The target was the protein RnfH from Cereibacter sphaeroides.

Target sequence: MIVGVAYAKPTVQVWKHVDVPEGTSAREAIERSGLLAQFPEIDLEVNKVGIFGAICPLDRTLAEGDRVEIYRPIHPEAELLEKKR

Starting antibody Fv, with heavy (HC) and light (LC) chains each numbered sequentially: VH: EVQLVQSGAEVKKPGASVKVSCKASGYTITDYLSHWVRQAPGQGLEWIGGIQLGFGTTKYRQKFQGRVTMTADTSTSTVYMELSSLRSEDTAVYYCARSLGTLYYSSGHVAFGVWGQGTLVTVSS VL: DVQVTQSPSSLSASVGDRVTITCRSSQSLPEEYSEASFSWYLHKPGKAPQLLIYEASKRASGVPDRFSGSGSGTDFTLTISSLQPEDFATYYCMQGYDGIWTFGQGTKVEIK

Predicted starting complex, target first:
Amino acid sequence: MIVGVAYAKPTVQVWKHVDVPEGTSAREAIERSGLLAQFPEIDLEVNKVGIFGAICPLDRTLAEGDRVEIYRPIHPEAELLEKKR
Amino acid sequence: EVQLVQSGAEVKKPGASVKVSCKASGYTITDYLSHWVRQAPGQGLEWIGGIQLGFGTTKYRQKFQGRVTMTADTSTSTVYMELSSLRSEDTAVYYCARSLGTLYYSSGHVAFGVWGQGTLVTVSS
Amino acid sequence: DVQVTQSPSSLSASVGDRVTITCRSSQSLPEEYSEASFSWYLHKPGKAPQLLIYEASKRASGVPDRFSGSGSGTDFTLTISSLQPEDFATYYCMQGYDGIWTFGQGTKVEIK
């Protein structure tokens, strides 16, 4: 089945499509997407995930056409300070 | 300064369609999730669906799937909801809403922080 | 779909009373996810709904401190510590889970 995995910052937005077996979890789809390698700041023990803006657990089984979104934990003000470093 | 301003009241016959607009000011609509919620007379609030413009995707509550379409025009900062095959049960006040926080962060993005004033849609024969 | 059951459906109270409204979700979530999913709204006739509480317990900007929220898992509570005349309204909880947002049925608070 085809699912999506997305990660967005104000300046960078990434959406990957992955072909995964039925019964694949949100965690497994993220791990197969390559996004963890592309964005080493992502830590699934810290970053929350969701589907269409609604929070879901990492062990949530995905359905065809679902898109897992990875959210940043840092408030926008802290993100601006991080960019200035 | 952040505001959502909706189009005016509408009167429709059964079987017609209605398109309600929601003009945003004071923020960039592609950074947030936009929602549509309605309240029929004597009823509670009901989520219809939402649009996430950053990725160009929509999600609808199943009972509206096939009858509702949500779109946006980023050049005018306006989101739209179109509901077709109207029935008398669709008589309601329709609200647009924005997520409290941006979709970039986990804080506040699930809640509806900013609301439009509402648009009364009356469906009568 | 997730169901959110709100109680009571209505109540009458006097100015100064403590008022408690509860919501129960049909969906069990780990504590930190359940809290992140839950919010409370105030709705008066002829006006837009207003966010009161987000993430189960955080007051929205400008909301008086007599409003407080608590809960986790499936059970969530809104408390008004000392009811004021302007607090007569219908109150709604909402859960955003799994790409779907669901409101409770509402609680109408009438002031004697």

All structures and outcomes here were predicted by computer, and none was checked experimentally.

## Trial 1: LC A36K

The LC A36K variant showed slightly poorer predicted binding, so the starting design remained the template, the best design so far. Lysine kept alanine's contact with target Ile55 but also reached target Lys48, and bringing two positive charges together may have been unfavorable.

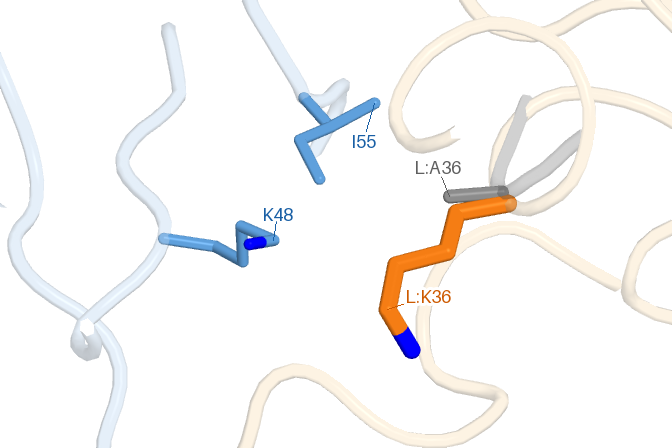
LC A36K beside target Lys48 and Ile55, with the old side chain gray, the new one orange and target residues blue. The close-ups each come from a single predicted structure, whose polar contacts are dashed; the description keeps to bonds found in a majority of the models.

## Trial 2: HC H109R + LC G96F

HC H109R + LC G96F was a large downgrade to predicted binding and was dropped. HC His109 had hydrogen-bonded to the target's Gly53 backbone and rested against its Ile55 and Tyr71, while LC Gly96 grazed target Ala54 and Ile55. The variant could not be placed reliably, so crowding by two bulkier side chains was only a guess.

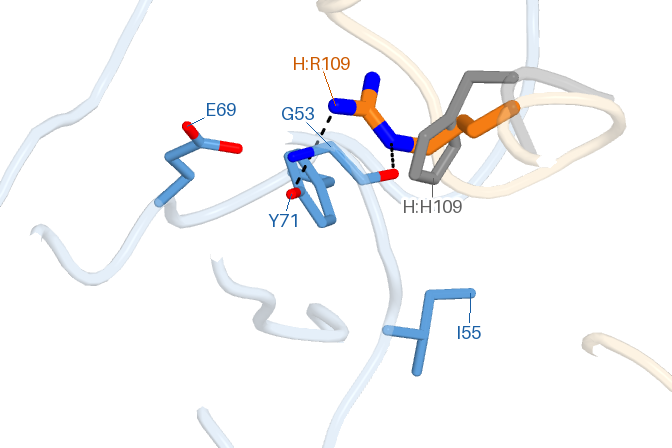
HC H109R with target Gly53, Ile55, Glu69 and Tyr71.

## Trial 3: HC T58V + LC Y33W + LC Y97K

Against the template, HC T58V + LC Y33W + LC Y97K was judged equivalent in modelled binding and was not kept. LC Trp33 covered target Ile55, Cys56 and Pro57 as tyrosine had, adding a hydrogen bond to the Cys56 backbone. LC Lys97, replacing a marginally engaged tyrosine, put positive charge near target Arg60, perhaps offsetting that bond. HC position 58 still only brushed target Phe52.

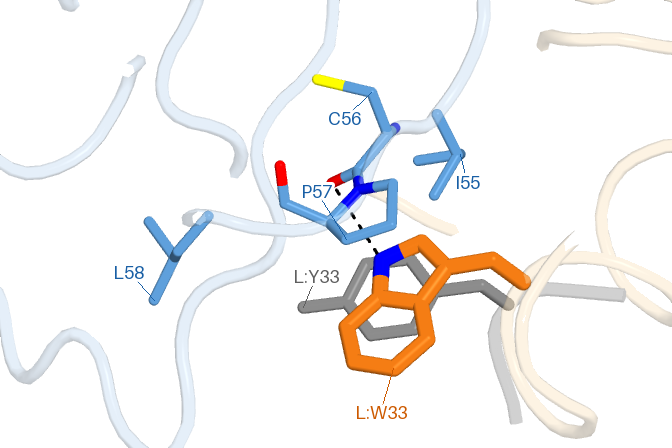
LC Y33W with target Ile55, Cys56 and Pro57.

## Trial 4: LC G96A

Predicted binding after LC G96A was about the same, and the template stood. Glycine had skimmed target Ala54 and Ile55, and alanine skimmed only Ala54, so the methyl group apparently added little.

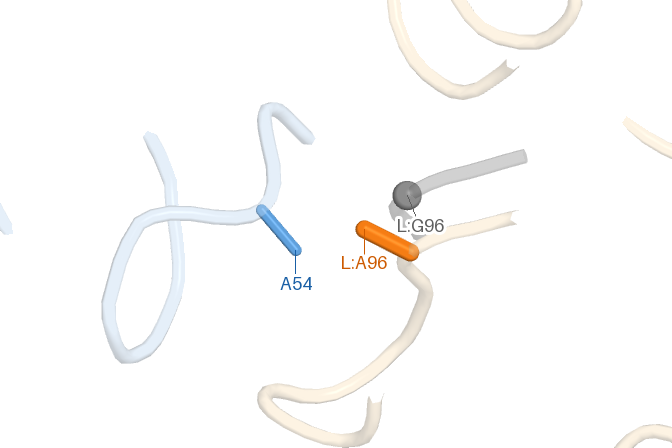
LC G96A beside target Ala54.

## Trial 5: HC Q52F + HC Y105M

The HC Q52F + HC Y105M variant showed poorer predicted binding and was set aside. HC Gln52 had lain against target Phe52 and hydrogen-bonded to target Arg67; phenylalanine lost the bond and most of the packing. HC Met105 traded tyrosine's contacts with target Arg72 and Glu79 for Ile74 and Ala78. Lost polar interactions were a plausible cause, though neither replacement was tested alone.

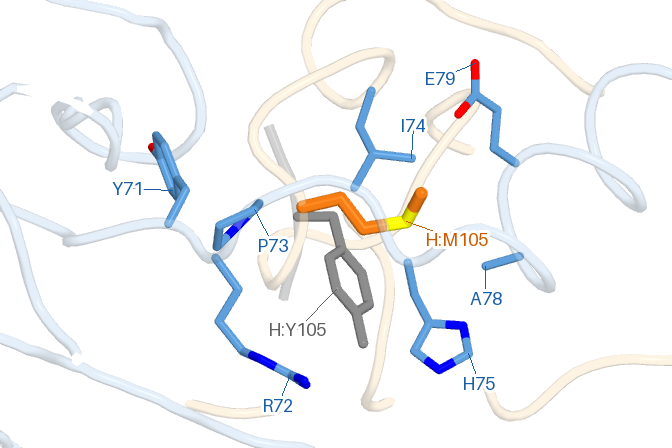
HC Y105M with target Arg72, Ile74, Ala78 and Glu79.

## Trial 6: LC S37N

LC S37N was an upgrade to predicted binding and entered the template. Serine had made no lasting target contact, whereas asparagine lay against target Ile55 and hydrogen-bonded to its backbone. LC Pro30 also met target Pro57. The longer side chain probably helped by spanning a gap that serine could not.

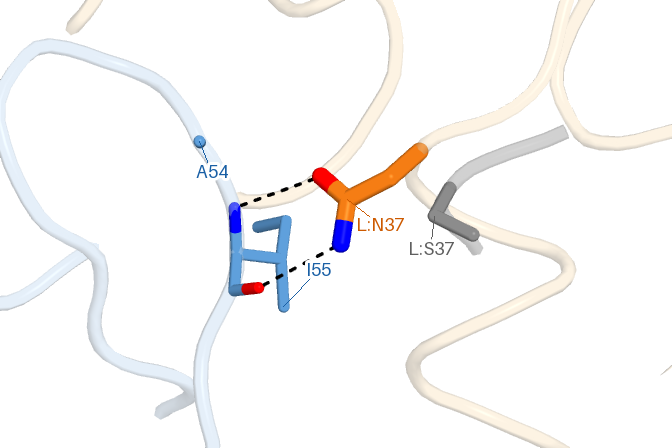
LC S37N with target Ala54 and Ile55.

## Trial 7: HC G50W + HC Y105W + LC L29W

Modelled binding of HC G50W + HC Y105W + LC L29W was judged equivalent, leaving the template unchanged. HC Trp50 pressed on target Phe52, which glycine had scarcely reached, and HC Trp105 spread beyond target Arg72 and Ile74 to Pro73, Ala78 and Glu82. LC Trp29 kept leucine's contact with target Pro57 and added Cys56, Arg60 and a bond to the Ile55 backbone. Other binder residues lost contacts on those surfaces, so the tryptophans may merely have redistributed the packing.

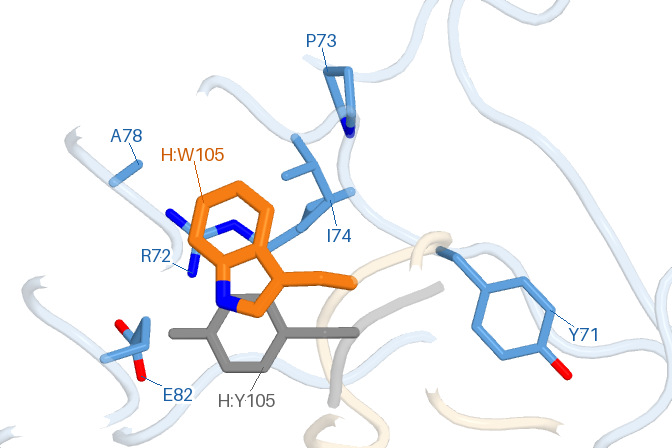
HC Y105W with target Arg72, Pro73, Ile74, Ala78 and Glu82.

## Trial 8: HC H109L + HC V110S

Predicted binding after HC H109L + HC V110S was stronger, and both were carried forward. HC Leu109 stayed against target Gly53 and Tyr71, giving up histidine's hydrogen bond and its contact with target Ile55. HC Ser110, like valine, only grazed the surface around target Gly53. A nonpolar side chain may suit that glycine and aromatic ring, but the contacts neither clearly explained the gain nor apportioned it.

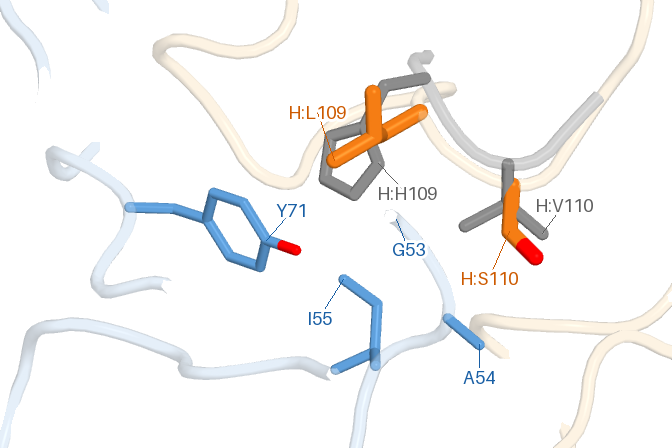
HC H109L + HC V110S with target Gly53, Ala54, Ile55 and Tyr71.

## Trial 9: HC S34T

The HC S34T variant showed essentially unchanged predicted binding and was not retained. Neither serine nor threonine made persistent contact with the target.

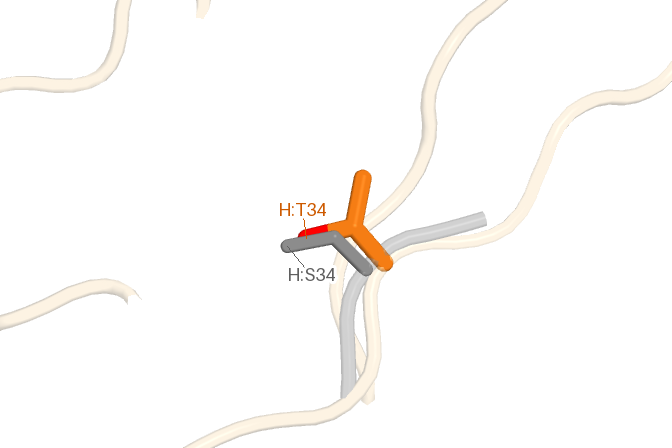
HC S34T, with no target residue near enough to draw.

## Trial 10: LC G96A

On the updated template, LC G96A was neutral for predicted binding and was left out. Alanine now sat against target Ala54, which glycine only brushed, but LC Trp101 lost its own contact there, suggesting an even trade.

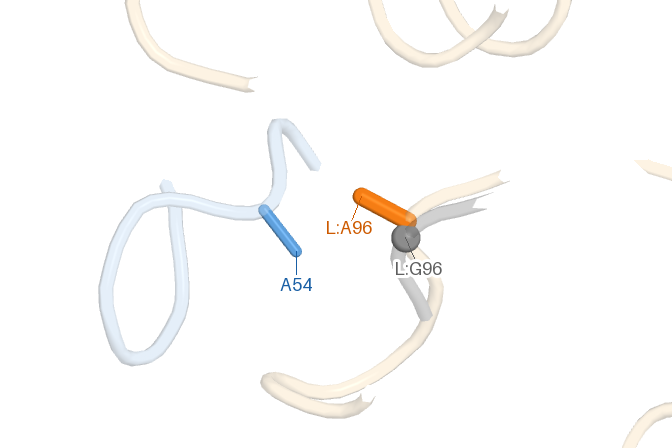
LC G96A with target Ala54.

## Trial 11: HC T57Q + LC W101V

Against the template, HC T57Q + LC W101V was judged worse in modelled binding and was discarded. HC Gln57 preserved threonine's hydrogen bond to target Arg67 while exchanging target Trp15 for Phe52. LC Trp101 had covered target Phe52, Gly53 and Ala54, and valine held none of them. Losing that broad ring seemed the likelier cause, although it was not isolated.

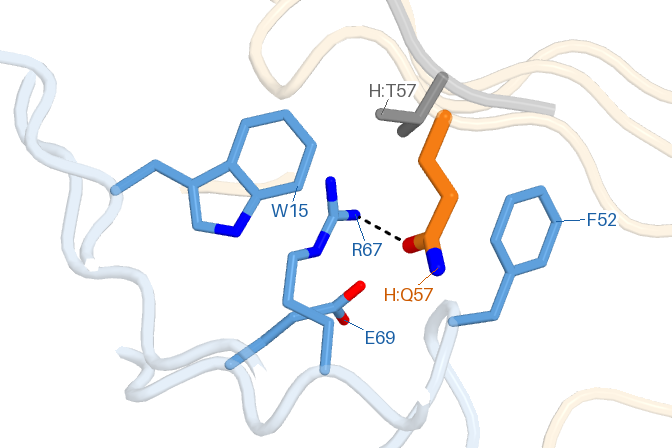
HC T57Q with target Trp15, Phe52 and Arg67.

## Trial 12: HC T30I

Computed binding after HC T30I was about the same, so the template kept threonine. That residue had no stable target contact, and isoleucine only just reached target Gln13, probably burying too little surface to matter.

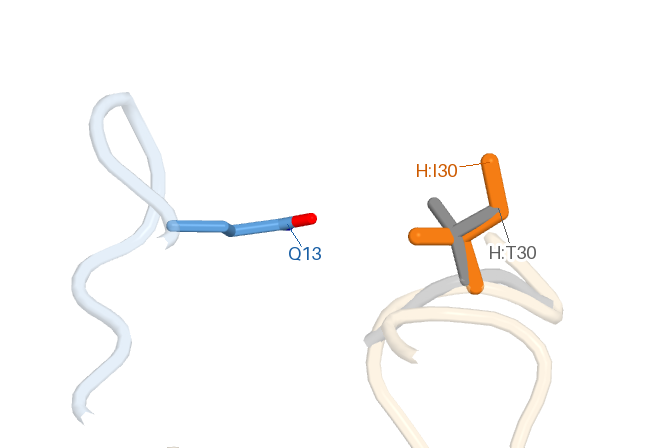
HC T30I near target Gln13.

## Trial 13: HC Y105V

The HC Y105V variant showed little change in predicted binding and was not adopted. Tyrosine had hydrogen-bonded to target Arg72 and lain along Arg72, Pro73 and Ile74, while valine merely skimmed that loop. HC Ser106 regained a main-chain hydrogen bond with target Arg72, which may have compensated.

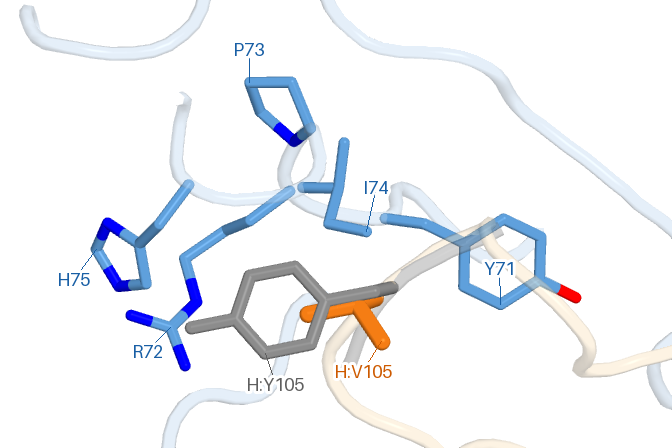
HC Y105V with target Tyr71 through His75.

## Trial 14: HC Y105T

HC Y105T was a neutral replacement for predicted binding, and tyrosine stayed. In place of the ring's contacts, threonine hydrogen-bonded to the target backbone at Arg72 and Ile74 and touched Ile74 and Glu79. This loop seemed to accept quite different partners.

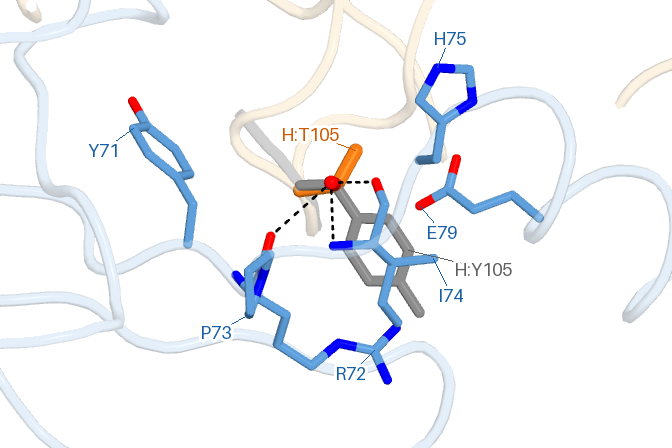
HC Y105T with target Arg72, Ile74 and Glu79.

## Trial 15: LC E32Y

LC E32Y was judged level with the template in modelled binding and was passed over. Tyrosine leaned on target Lys48, which glutamate had hardly touched. Elsewhere, HC Phe55 lost its packing against target Ala8 and Arg67, possibly cancelling any benefit.

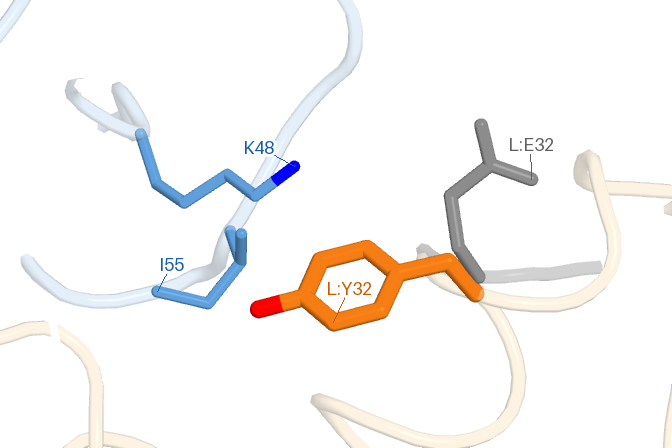
LC E32Y with target Lys48 and Ile55.

## Trial 16: HC L33A + HC G54L + LC Y33D

Predicted binding after HC L33A + HC G54L + LC Y33D was slightly stronger, and all three joined the template. HC Leu54 settled against target Ala8 and Gln13, where glycine had only grazed Gln13. HC Ala33 gave up leucine's contact with target Phe52, whose backbone gained a hydrogen bond from HC Gln52. LC Asp33 retained target Pro57 but lost tyrosine's contacts with Ile55 and Cys56. The additions may have narrowly outweighed the losses, with no single replacement clearly responsible.

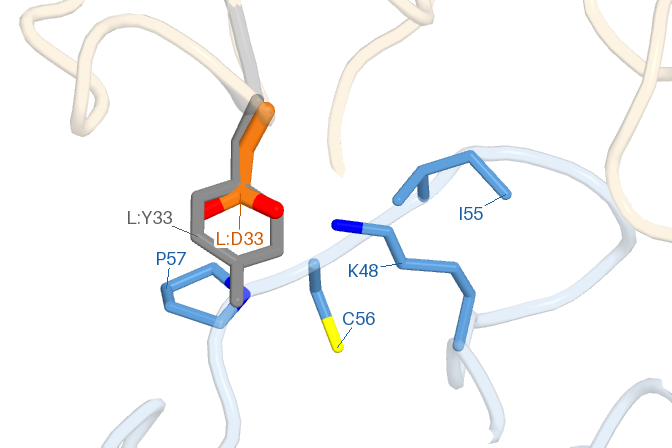
LC Y33D with target Lys48, Ile55, Cys56 and Pro57.

## Trial 17: HC L103V + LC N37F

The HC L103V + LC N37F variant showed roughly unchanged predicted binding and was not kept. HC position 103 remained in glancing contact with target Tyr71. LC Phe37 lost asparagine's hydrogen bond and touched target Ile55 only lightly, suggesting that the bond was dispensable in this setting.

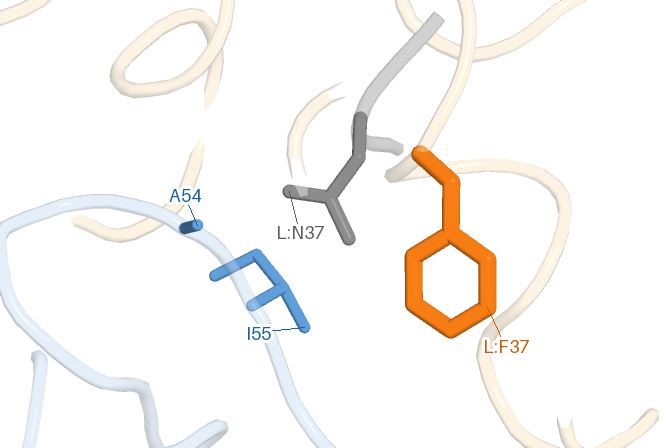
LC N37F with target Ala54 and Ile55.

## The final design

The best design came from trial 16 and was predicted to bind far better than the start, with a confidently modelled interface. It carried HC L33A + HC G54L + HC H109L + HC V110S + LC Y33D + LC S37N.

Final sequence: VH: EVQLVQSGAEVKKPGASVKVSCKASGYTITDYASHWVRQAPGQGLEWIGGIQLLFGTTKYRQKFQGRVTMTADTSTSTVYMELSSLRSEDTAVYYCARSLGTLYYSSGLSAFGVWGQGTLVTVSS VL: DVQVTQSPSSLSASVGDRVTITCRSSQSLPEEDSEANFSWYLHKPGKAPQLLIYEASKRASGVPDRFSGSGSGTDFTLTISSLQPEDFATYYCMQGYDGIWTFGQGTKVEIK

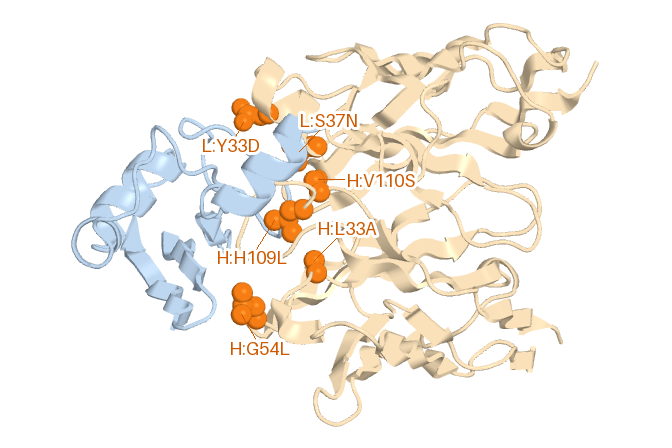
The final complex, with the target pale blue, the binder pale orange and side chains differing from the start as orange spheres.

## What the target wanted

The predictions favored close coverage of the target from Ile51 to Pro57. That meant a broad aromatic at LC 101 over target Phe52 to Ala54, leucine at HC 109 paired with serine at HC 110, and a side chain at LC 37 long enough to reach target Ile55, such as asparagine. Beside these, LC Asp98 formed a salt bridge with target Arg60.

On the target's strands, the favored arrangement put hydrophobic HC Leu54 and Phe55 around target Ala8, with polar HC Gln52 and Thr57 bonding to target Arg67. HC Tyr104, never varied, paired with the backbone of target Arg72, while HC 105 tolerated tyrosine, valine or threonine.

The predictions argued against lysine near target Lys48 and, more tentatively because those replacements came in pairs, against shrinking LC Trp101, making HC Gln52 nonpolar, or placing arginine at HC 109 together with phenylalanine at LC 96. Simply adding aromatic bulk brought no predicted gain.